# Designing a nanobody against UPF0251 protein SAMN02745220_03821

The target is UPF0251 protein SAMN02745220_03821 from Desulfocapsaceae, a member of a protein family named for its uncharacterized function. The sequence used here may be one domain of the full protein.

Target sequence: MSPRPKKQRNCEGSFCGQAYKPTGTPLKDLKQIELHRDELEALRLCDSEGLTQEEAGARMGVSRGTIQRILTVARKKTSTSLARGYAIIFVSDEE

The binder is a nanobody of 120 residues, numbered sequentially along the chain rather than by an antibody scheme.

Starting binder sequence: QVQLQESGGGLVQPGGSLRLSCAASGLTSKYYSMSWYRQAPGKERELVATTSTLYGETQYADSVKGRFTISRDNAKNTVSLQMNSLKPEDTAVYYCNLYRFRYGSYDDYWGQGTQVTVSS

This is the structural model for those sequences.
């Protein structure tokens, strides 16, 4: 029995090729950080629209603590991308 | 288009039980939550219970913990609310809500509401 291969990610669907990146450098030449749907939604609800983590949890169907954990990851990804000039890409999860 | 069909409301004596159900049709995504809200006359709508299909979590308002149980059937996209030990204070219109999010968009869907009346 062979070892399970590393999971590969494909960019398909309406978000394929979409990115936030520095201008002047093609996406293929940038380091890329994947921002998942739940990460973006938590950022939108809490940091863009100003909802509390409790209110965001009510919308997303999770506890405040789960929102805090998602935000921790999402904020690190976005801040790292801005500070280091990486691209933020949106990958499609299987539906 | 997502459509929500609620059922199960009615009149019950204090201490009684009711089971609400909400079936979602037209759903094409797995990134959503389903919730029950309620609104009593003269009061603001409040969250009662919520569940997420992606995260497997449930949350309850403090006023209903231990008495109400939300459950879901993912194969049927149905959520239920078992309401035990009902009190007059639970009298309200109960609304099913489905919140769906995708990159660059989000949608709120609401049922028409079902009346729950708890009275002697």

The structures and the binding outcomes below all come from computation; none was measured.

The modelled site on the target combined a charged helical face, with R37, D38, E41 and R44, and a second patch running from A58 and R59 through M60, G61, V62 and S63 to T66. Greasy residues, including F15, L40 and F90, lay beside it. In the starting binder, CDR2 covered the second patch, with E57 as its most connected residue. CDR3 lay over the charged helix and the greasy residues, with Y99, F101 and Y103 making most of the contacts. From CDR1, S33 reached R59 and M60.

Each variant was compared with the baseline, meaning the best design up to that point.

## F101W

With F101W in place, the target was predicted to be engaged better than by the baseline. F101 sat in CDR3 and packed on the target's R37, D38, E41 and M60. W101 kept R37, E41 and M60 but no longer packed on D38. Elsewhere, the binder's T28 gained a hydrogen bond to E12, and Y103 gained packing on C11 and a backbone-to-backbone hydrogen bond with E12. A likely reason for the gain is that tryptophan's larger aromatic surface suited this mix of methionine and the long side chains of charged residues. The mutation was carried forward, so W101 became part of the baseline.

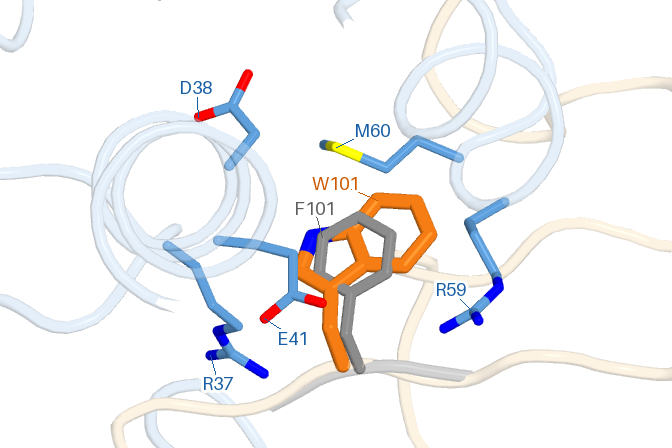
F101W in close-up, with the old side chain in gray, the new one in orange and target residues R37, D38, E41, R59 and M60 in blue. Dashes in these pictures mark polar contacts in a single prediction; the discussion ignores those that don't recur across predictions.

## S33D/E57K

Swapped into the baseline, the S33D/E57K change was predicted to impair binding severely. In the baseline, S33 in CDR1 made a side-chain hydrogen bond to the backbone of R59 and packed on M60. E57 in CDR2 packed on V62 and T66 and formed hydrogen bonds to T66 and to the backbone of S63. With both mutations present, the model could not settle on a reliable placement for the binder, so no new contacts can be read for D33 or K57. Both mutations altered charge, one adding a negative group and the other reversing one, but this pair could not show which did the harm. The baseline was kept.

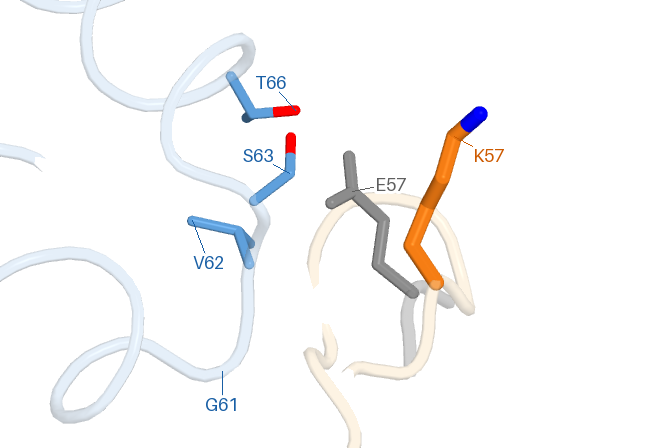
E57K in close-up, with the variant laid onto the earlier design's pose and target residues G61, V62, S63 and T66 shown.

## G104F

Scoring G104F suggested better predicted binding to the target. G104, in CDR3, had no side chain to offer and only grazed S14, F15 and L40. F104 packed on the target's Q18, Y20, L40 and F90. The binder's T50 also gained a hydrogen bond to the backbone of A58, and D108 gained a salt bridge with R59. In exchange, T28 lost its hydrogen bond to E12, R102 its packing on E12 and Y103 its packing on C11. The improvement probably came from placing a large aromatic ring against a largely greasy surface. F104 joined the baseline.

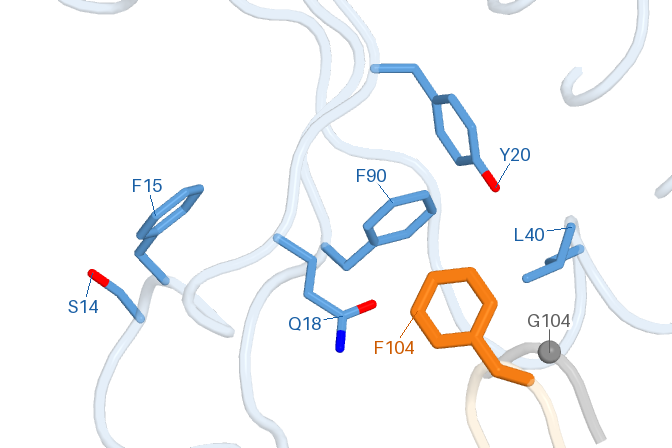
G104F in close-up, with target residues S14, F15, Q18, Y20, L40 and F90.

## Y99E

Y99E was the mutation under evaluation, and the resulting binder was predicted to be looser than the baseline. Y99, in CDR3, made hydrogen bonds to the target's E41 and R44 and packed on E41 and R59. E99 gained a salt bridge with R59, but it also brought a negative charge close to E41, which is negative too. Around it, S52 lost its backbone hydrogen bond with G61 and E57 lost its hydrogen bond to S63, while W101 picked up packing on D38. The new salt bridge apparently did not make up for the repulsion and the lost tyrosine contacts. The baseline stayed as it was.

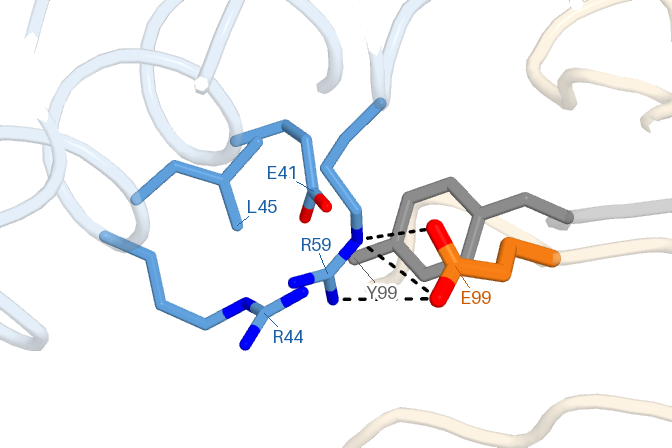
Y99E in close-up, with target residues E41, R44, L45 and R59.

## Y55I

As long as Y55I was included, the binder was predicted to underperform the baseline. Y55, in CDR2, formed a hydrogen bond to D38 and packed on D38, V62, T66 and I70. I55 packed only on T66. Some neighbors adjusted: S52 gained a hydrogen bond to the backbone of M60, and L54 began to pack on V62. Others lost ground, with T50 giving up its hydrogen bond to A58 and E57 its packing on T66. Isoleucine is greasy but smaller and has no polar group, so it probably could not serve both the acidic and the greasy sides of this spot. Y55 was retained.

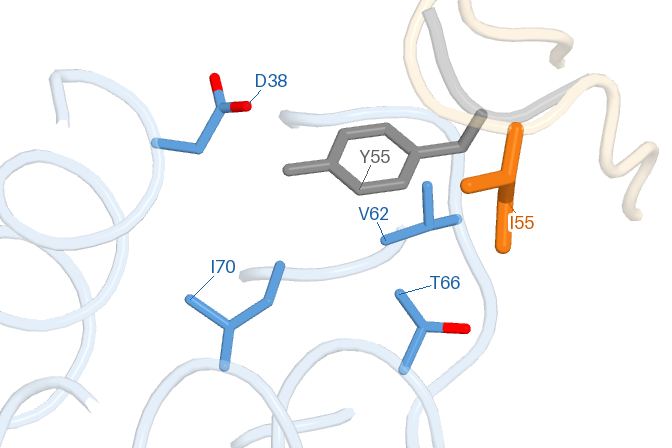
Y55I in close-up, with target residues D38, V62, T66 and I70.

## S33G

With S33G introduced, the predicted affinity of the binder for the target fell. S33 had held the backbone of R59 by a hydrogen bond and packed on M60. G33 came no closer than a light touch on R59, M60 and G61, and D108 lost its salt bridge with R59. The simplest inference is that glycine, lacking a side chain, could not replace serine's small polar contact. S33 therefore remained in the baseline.

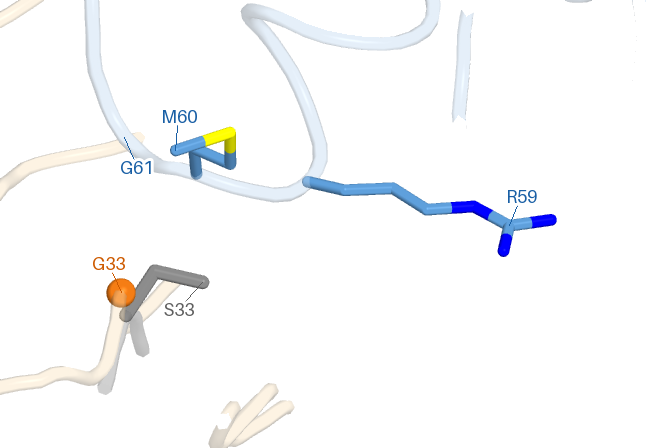
S33G in close-up, with target residues R59, M60 and G61.

## F104G/Y106T

With F104G/Y106T in place, the target was predicted to be engaged far worse than by the baseline. F104G undid the earlier glycine-to-phenylalanine change, and G104 had no lasting contact where F104 had packed on Q18, Y20, L40 and F90. Y106, also in CDR3, had packed on R44, whereas T106 only skimmed E41 and R44. Y103 gained packing on Q18 and L40 but lost its hydrogen bond to the backbone of L35 and its packing on H36. Losing the large ring at position 104 plausibly contributed, although the pair did not separate the two effects. Neither mutation was carried forward.

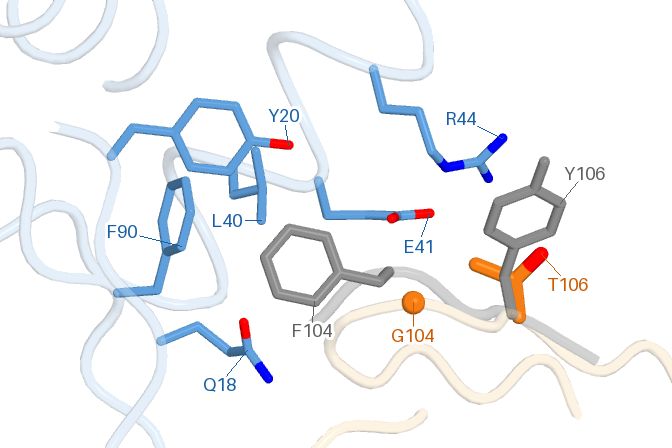
F104G/Y106T in close-up, with target residues Q18, Y20, L40, E41, R44 and F90.

## S33T/Y99R

Swapped into the baseline, the S33T/Y99R change was predicted to impair binding badly. T33 still packed on M60 but lost the hydrogen bond that S33 had made to the backbone of R59. R99 gave up Y99's hydrogen bonds to E41 and R44 and its packing on E41 and R59, and it placed a positive charge near the target's positive R59. W101 shifted its packing from R37 to D38, and S52 lost its backbone hydrogen bond with G61. Charge repulsion at R59 is a reasonable suspect, but the two mutations came together and the blame cannot be divided. The baseline kept S33 and Y99.

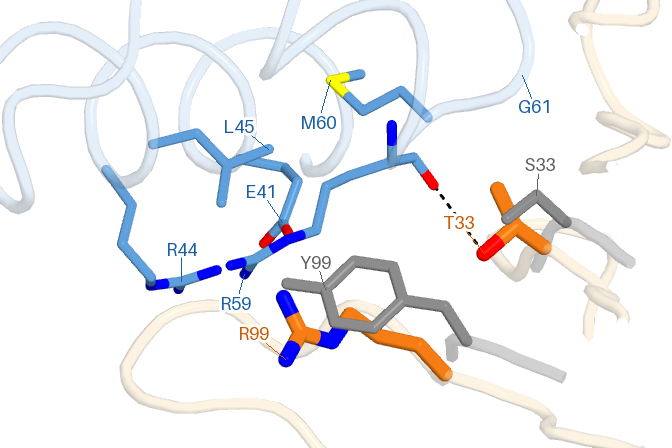
S33T/Y99R in close-up, with target residues E41, R44, L45, R59, M60 and G61.

## S52N/L54R

Scoring S52N/L54R suggested better predicted binding to the target. Both positions are in CDR2. S52 had packed on G61 and shared a backbone hydrogen bond with it. N52 kept both contacts, added a side-chain hydrogen bond to the backbone of M60 and packed on V62 as well. L54 had made no lasting contact, while R54 formed a salt bridge with D38. W101 gained a hydrogen bond to D38, though T50 lost its bond to A58 and E57 its packing on T66. Opposite charges at R54 and D38 offer a sensible partial explanation, but the pair did not show how much each mutation gave. Both entered the baseline.

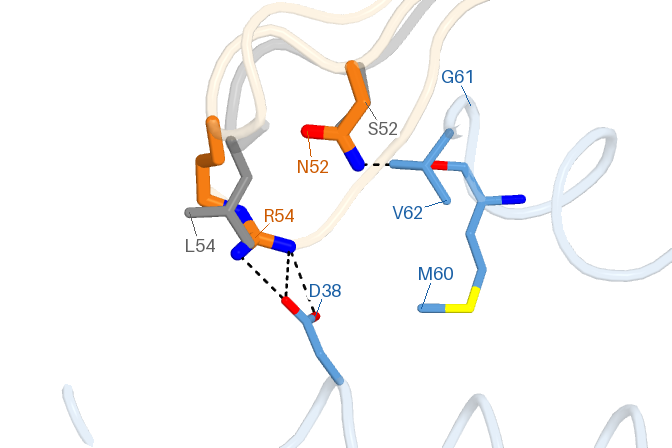
S52N/L54R in close-up, with target residues D38, M60, G61 and V62.

## Y103I/Y106S

Y103I/Y106S was evaluated next, and the result was predicted to be as tight a binder of the target as the baseline. Y103 had formed side-chain hydrogen bonds to the backbone of L35, R37 and V91 and packed on L35, H36, R37, L40 and F90. I103 kept only the packing on L40 and F90. S106 merely brushed E41 and R44, where Y106 had packed on R44. W101 gained packing on D38. So many lost contacts would suggest a weaker binder, and the contacts do not explain why none was predicted. The baseline was unchanged.

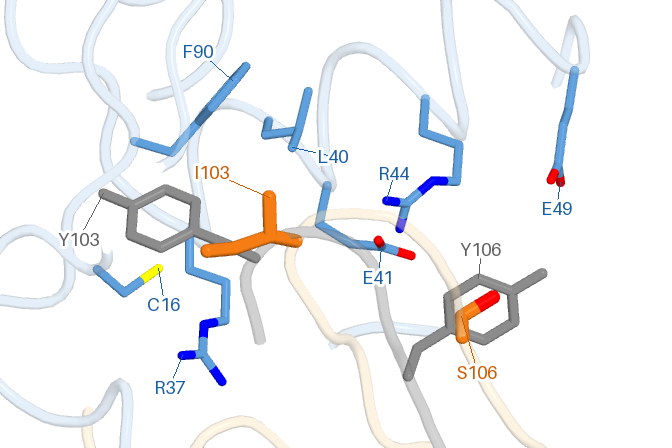
Y103I/Y106S in close-up, with target residues C16, R37, L40, E41, R44, E49 and F90.

## Y106S

As long as Y106S was included, the binder was predicted to track the baseline closely. Here the mutation stood alone. Y106 had packed on R44, and S106 made a hydrogen bond to R44 instead. T50 regained its hydrogen bond to the backbone of A58, while Y103 lost the one to the backbone of R37. One polar contact may simply have stood in for the packing. The baseline kept Y106.

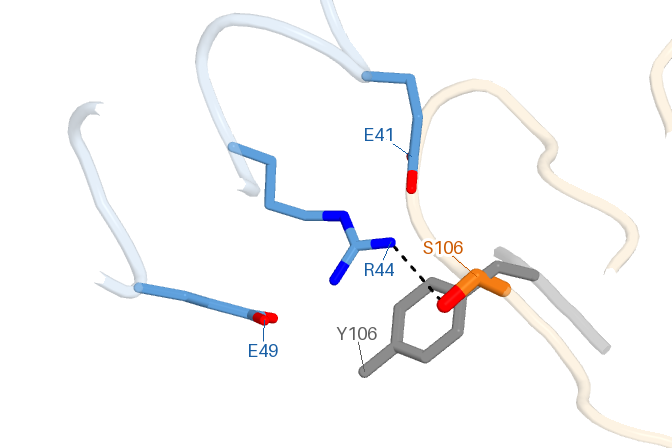
Y106S in close-up, with target residues E41, R44 and E49.

## E57K

With E57K introduced, the predicted affinity of the binder for the target fell sharply. E57 had packed on V62 and formed hydrogen bonds to S63, to its backbone and to T66. K57 made only glancing contact with G61, V62, S63 and T66. The reversed charge probably did not suit a spot where glutamate had been held by several polar contacts. This single mutation was enough for a large predicted loss, so E57K could by itself have accounted for much of the earlier failure alongside S33D. E57 stayed.

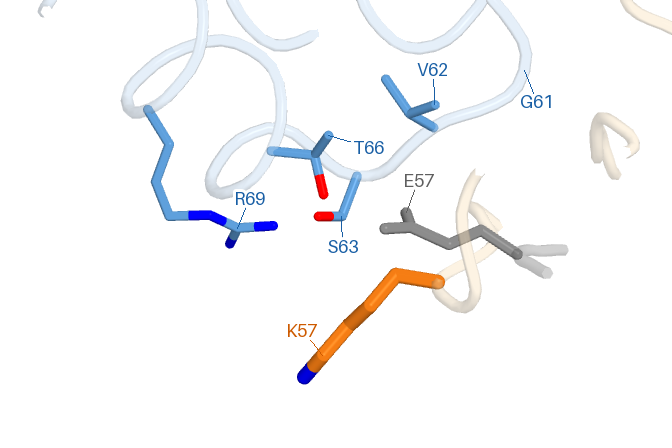
E57K in close-up, with target residues G61, V62, S63, T66 and R69.

## S33F/Y99E

With S33F/Y99E in place, the target was predicted to be engaged far worse than by the baseline. S33 had bonded to the backbone of R59 and packed on M60, and Y99 had bonded to E41 and R44 and packed on R59. The model gave no trustworthy placement for the double variant, so its contacts cannot be interpreted. Y99E alone had already been predicted to weaken an earlier baseline, though less severely. The bulk of F33 may have added to the damage, but it was never tested alone. The baseline did not change.

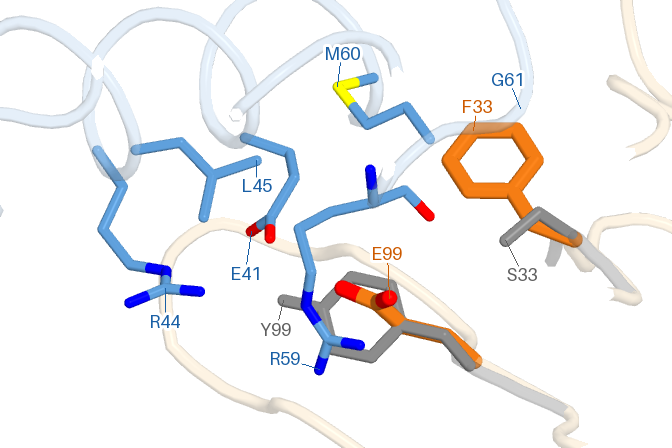
S33F/Y99E in close-up, with the variant laid onto the earlier design's pose and target residues E41, R44, L45, R59, M60 and G61 shown.

## S105G

Swapped into the baseline, the S105G change was not predicted to alter binding to the target. S105, in CDR3, had no lasting contact with the target, and neither did G105. With no contact to lose, a neutral result is unsurprising. S105 was left in the baseline.

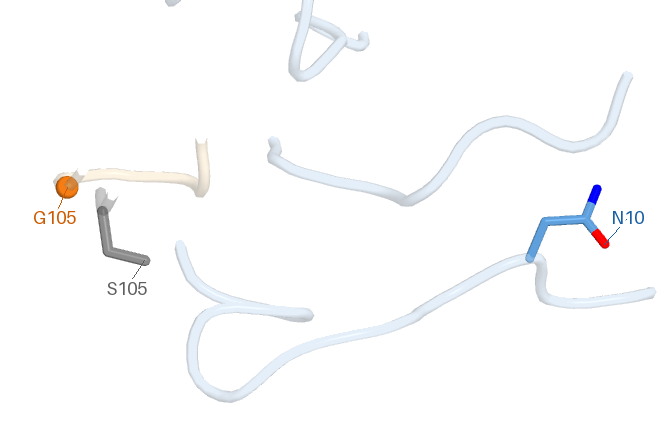
S105G in close-up, with target residue N10.

## R102Y/S105G

Scoring R102Y/S105G suggested unchanged predicted binding to the target. R102, in CDR3, only grazed Q8 and R37 in this baseline, whereas Y102 packed on E12. Position 105 again made no lasting contact, and Y103 lost its packing on L40. The new contact at E12 and the loss at L40 may have offset each other. The baseline was retained.

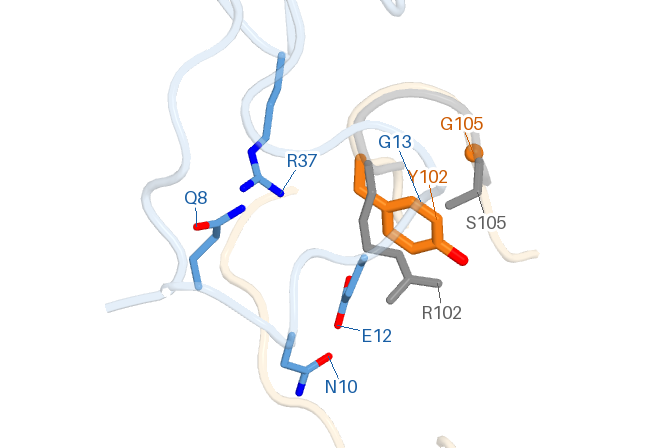
R102Y/S105G in close-up, with target residues Q8, N10, E12, G13 and R37.

## Y103I

Y103I was then evaluated alone, and the resulting binder was predicted to be as tight as the baseline. I103 lost all three of Y103's hydrogen bonds to the target's backbone, at L35, R37 and V91, but still packed on R37, L40 and F90. Isoleucine's greasy side chain may have kept enough of what mattered, though the contacts alone would not have foretold so even a result. Y103 remained in the baseline.

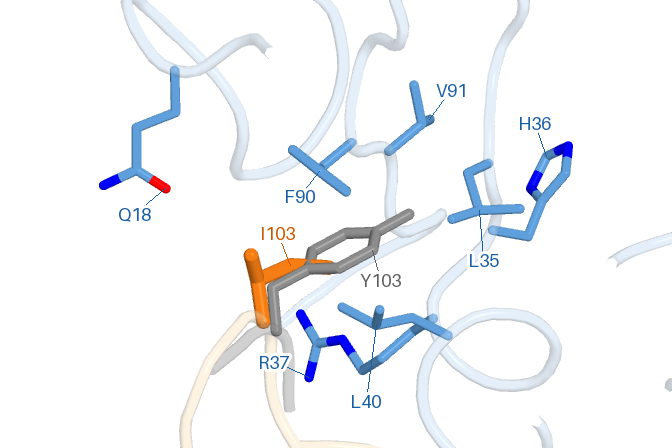
Y103I in close-up, with target residues Q18, L35, H36, R37, L40, F90 and V91.

## Y103I/S105G

As long as Y103I/S105G was included, the binder was predicted to track the baseline closely. I103 packed only on F90 this time, G105 made no lasting contact, and W101 gained packing on D38. The outcome agreed with the neutral predictions for each mutation alone, although the thinner contacts at position 103 leave it only partly explained. The baseline was not replaced.

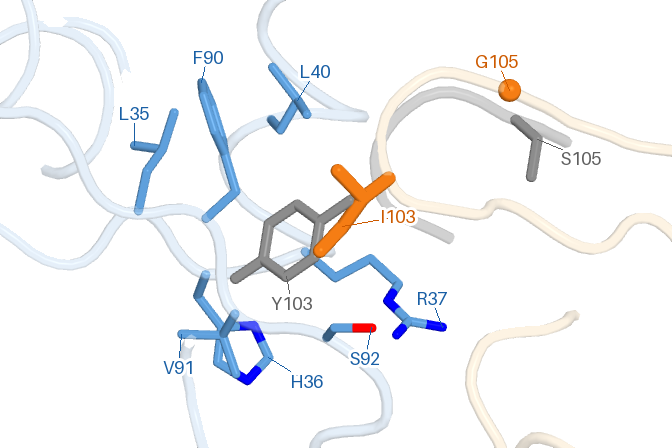
Y103I/S105G in close-up, with target residues L35, H36, R37, L40, F90, V91 and S92.

## The best design

The overall best was the baseline set by S52N/L54R, which also carried F101W and G104F. It was predicted to bind far better than the starting design.

Final binder sequence: QVQLQESGGGLVQPGGSLRLSCAASGLTSKYYSMSWYRQAPGKERELVATTNTRYGETQYADSVKGRFTISRDNAKNTVSLQMNSLKPEDTAVYYCNLYRWRYFSYDDYWGQGTQVTVSS

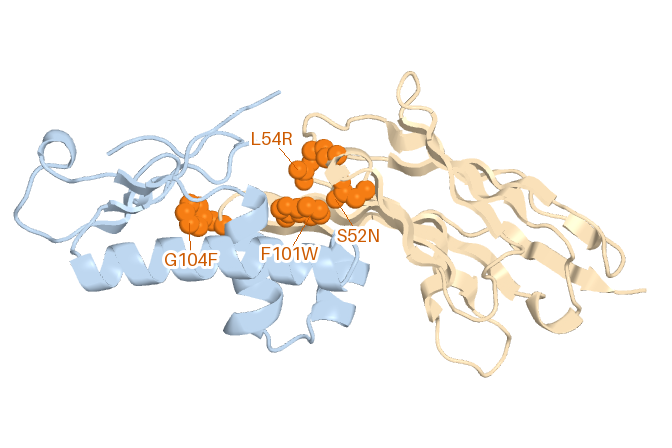
The whole final complex, with the target in pale blue, the binder in pale orange and the side chains that differ from the start as orange spheres.

## What this target wants from a binder

The predictions favored a CDR2 that is polar and charged in the right places. E57 was the clearest requirement: lysine there was predicted to be very costly, so the negative charge facing S63 and T66 should be kept. Y55 was worth keeping for its combined reach to D38 and the greasy residues V62 and I70. N52 and R54 were favored as a pair, with R54 meeting the acidic D38, but their separate contributions remain unknown.

In CDR1, a small polar serine at position 33 was favored. Glycine alone was predicted to weaken binding, while aspartate, threonine and phenylalanine appeared only in poor combinations.

In CDR3, large aromatic side chains were favored at 101 and 104, against the helix and the greasy residues near L40 and F90. Y99 sat between E41 and R59, two opposite charges. Glutamate there was predicted to hurt, and arginine did poorly alongside S33T, so a neutral tyrosine looks the safer choice.

Other CDR3 positions appeared more forgiving. Y103I, Y106S and S105G were each predicted to be neutral, and R102Y was neutral alongside S105G. These are places to adjust other properties, with the caution that a long list of contacts, as at Y103, did not reliably signal importance.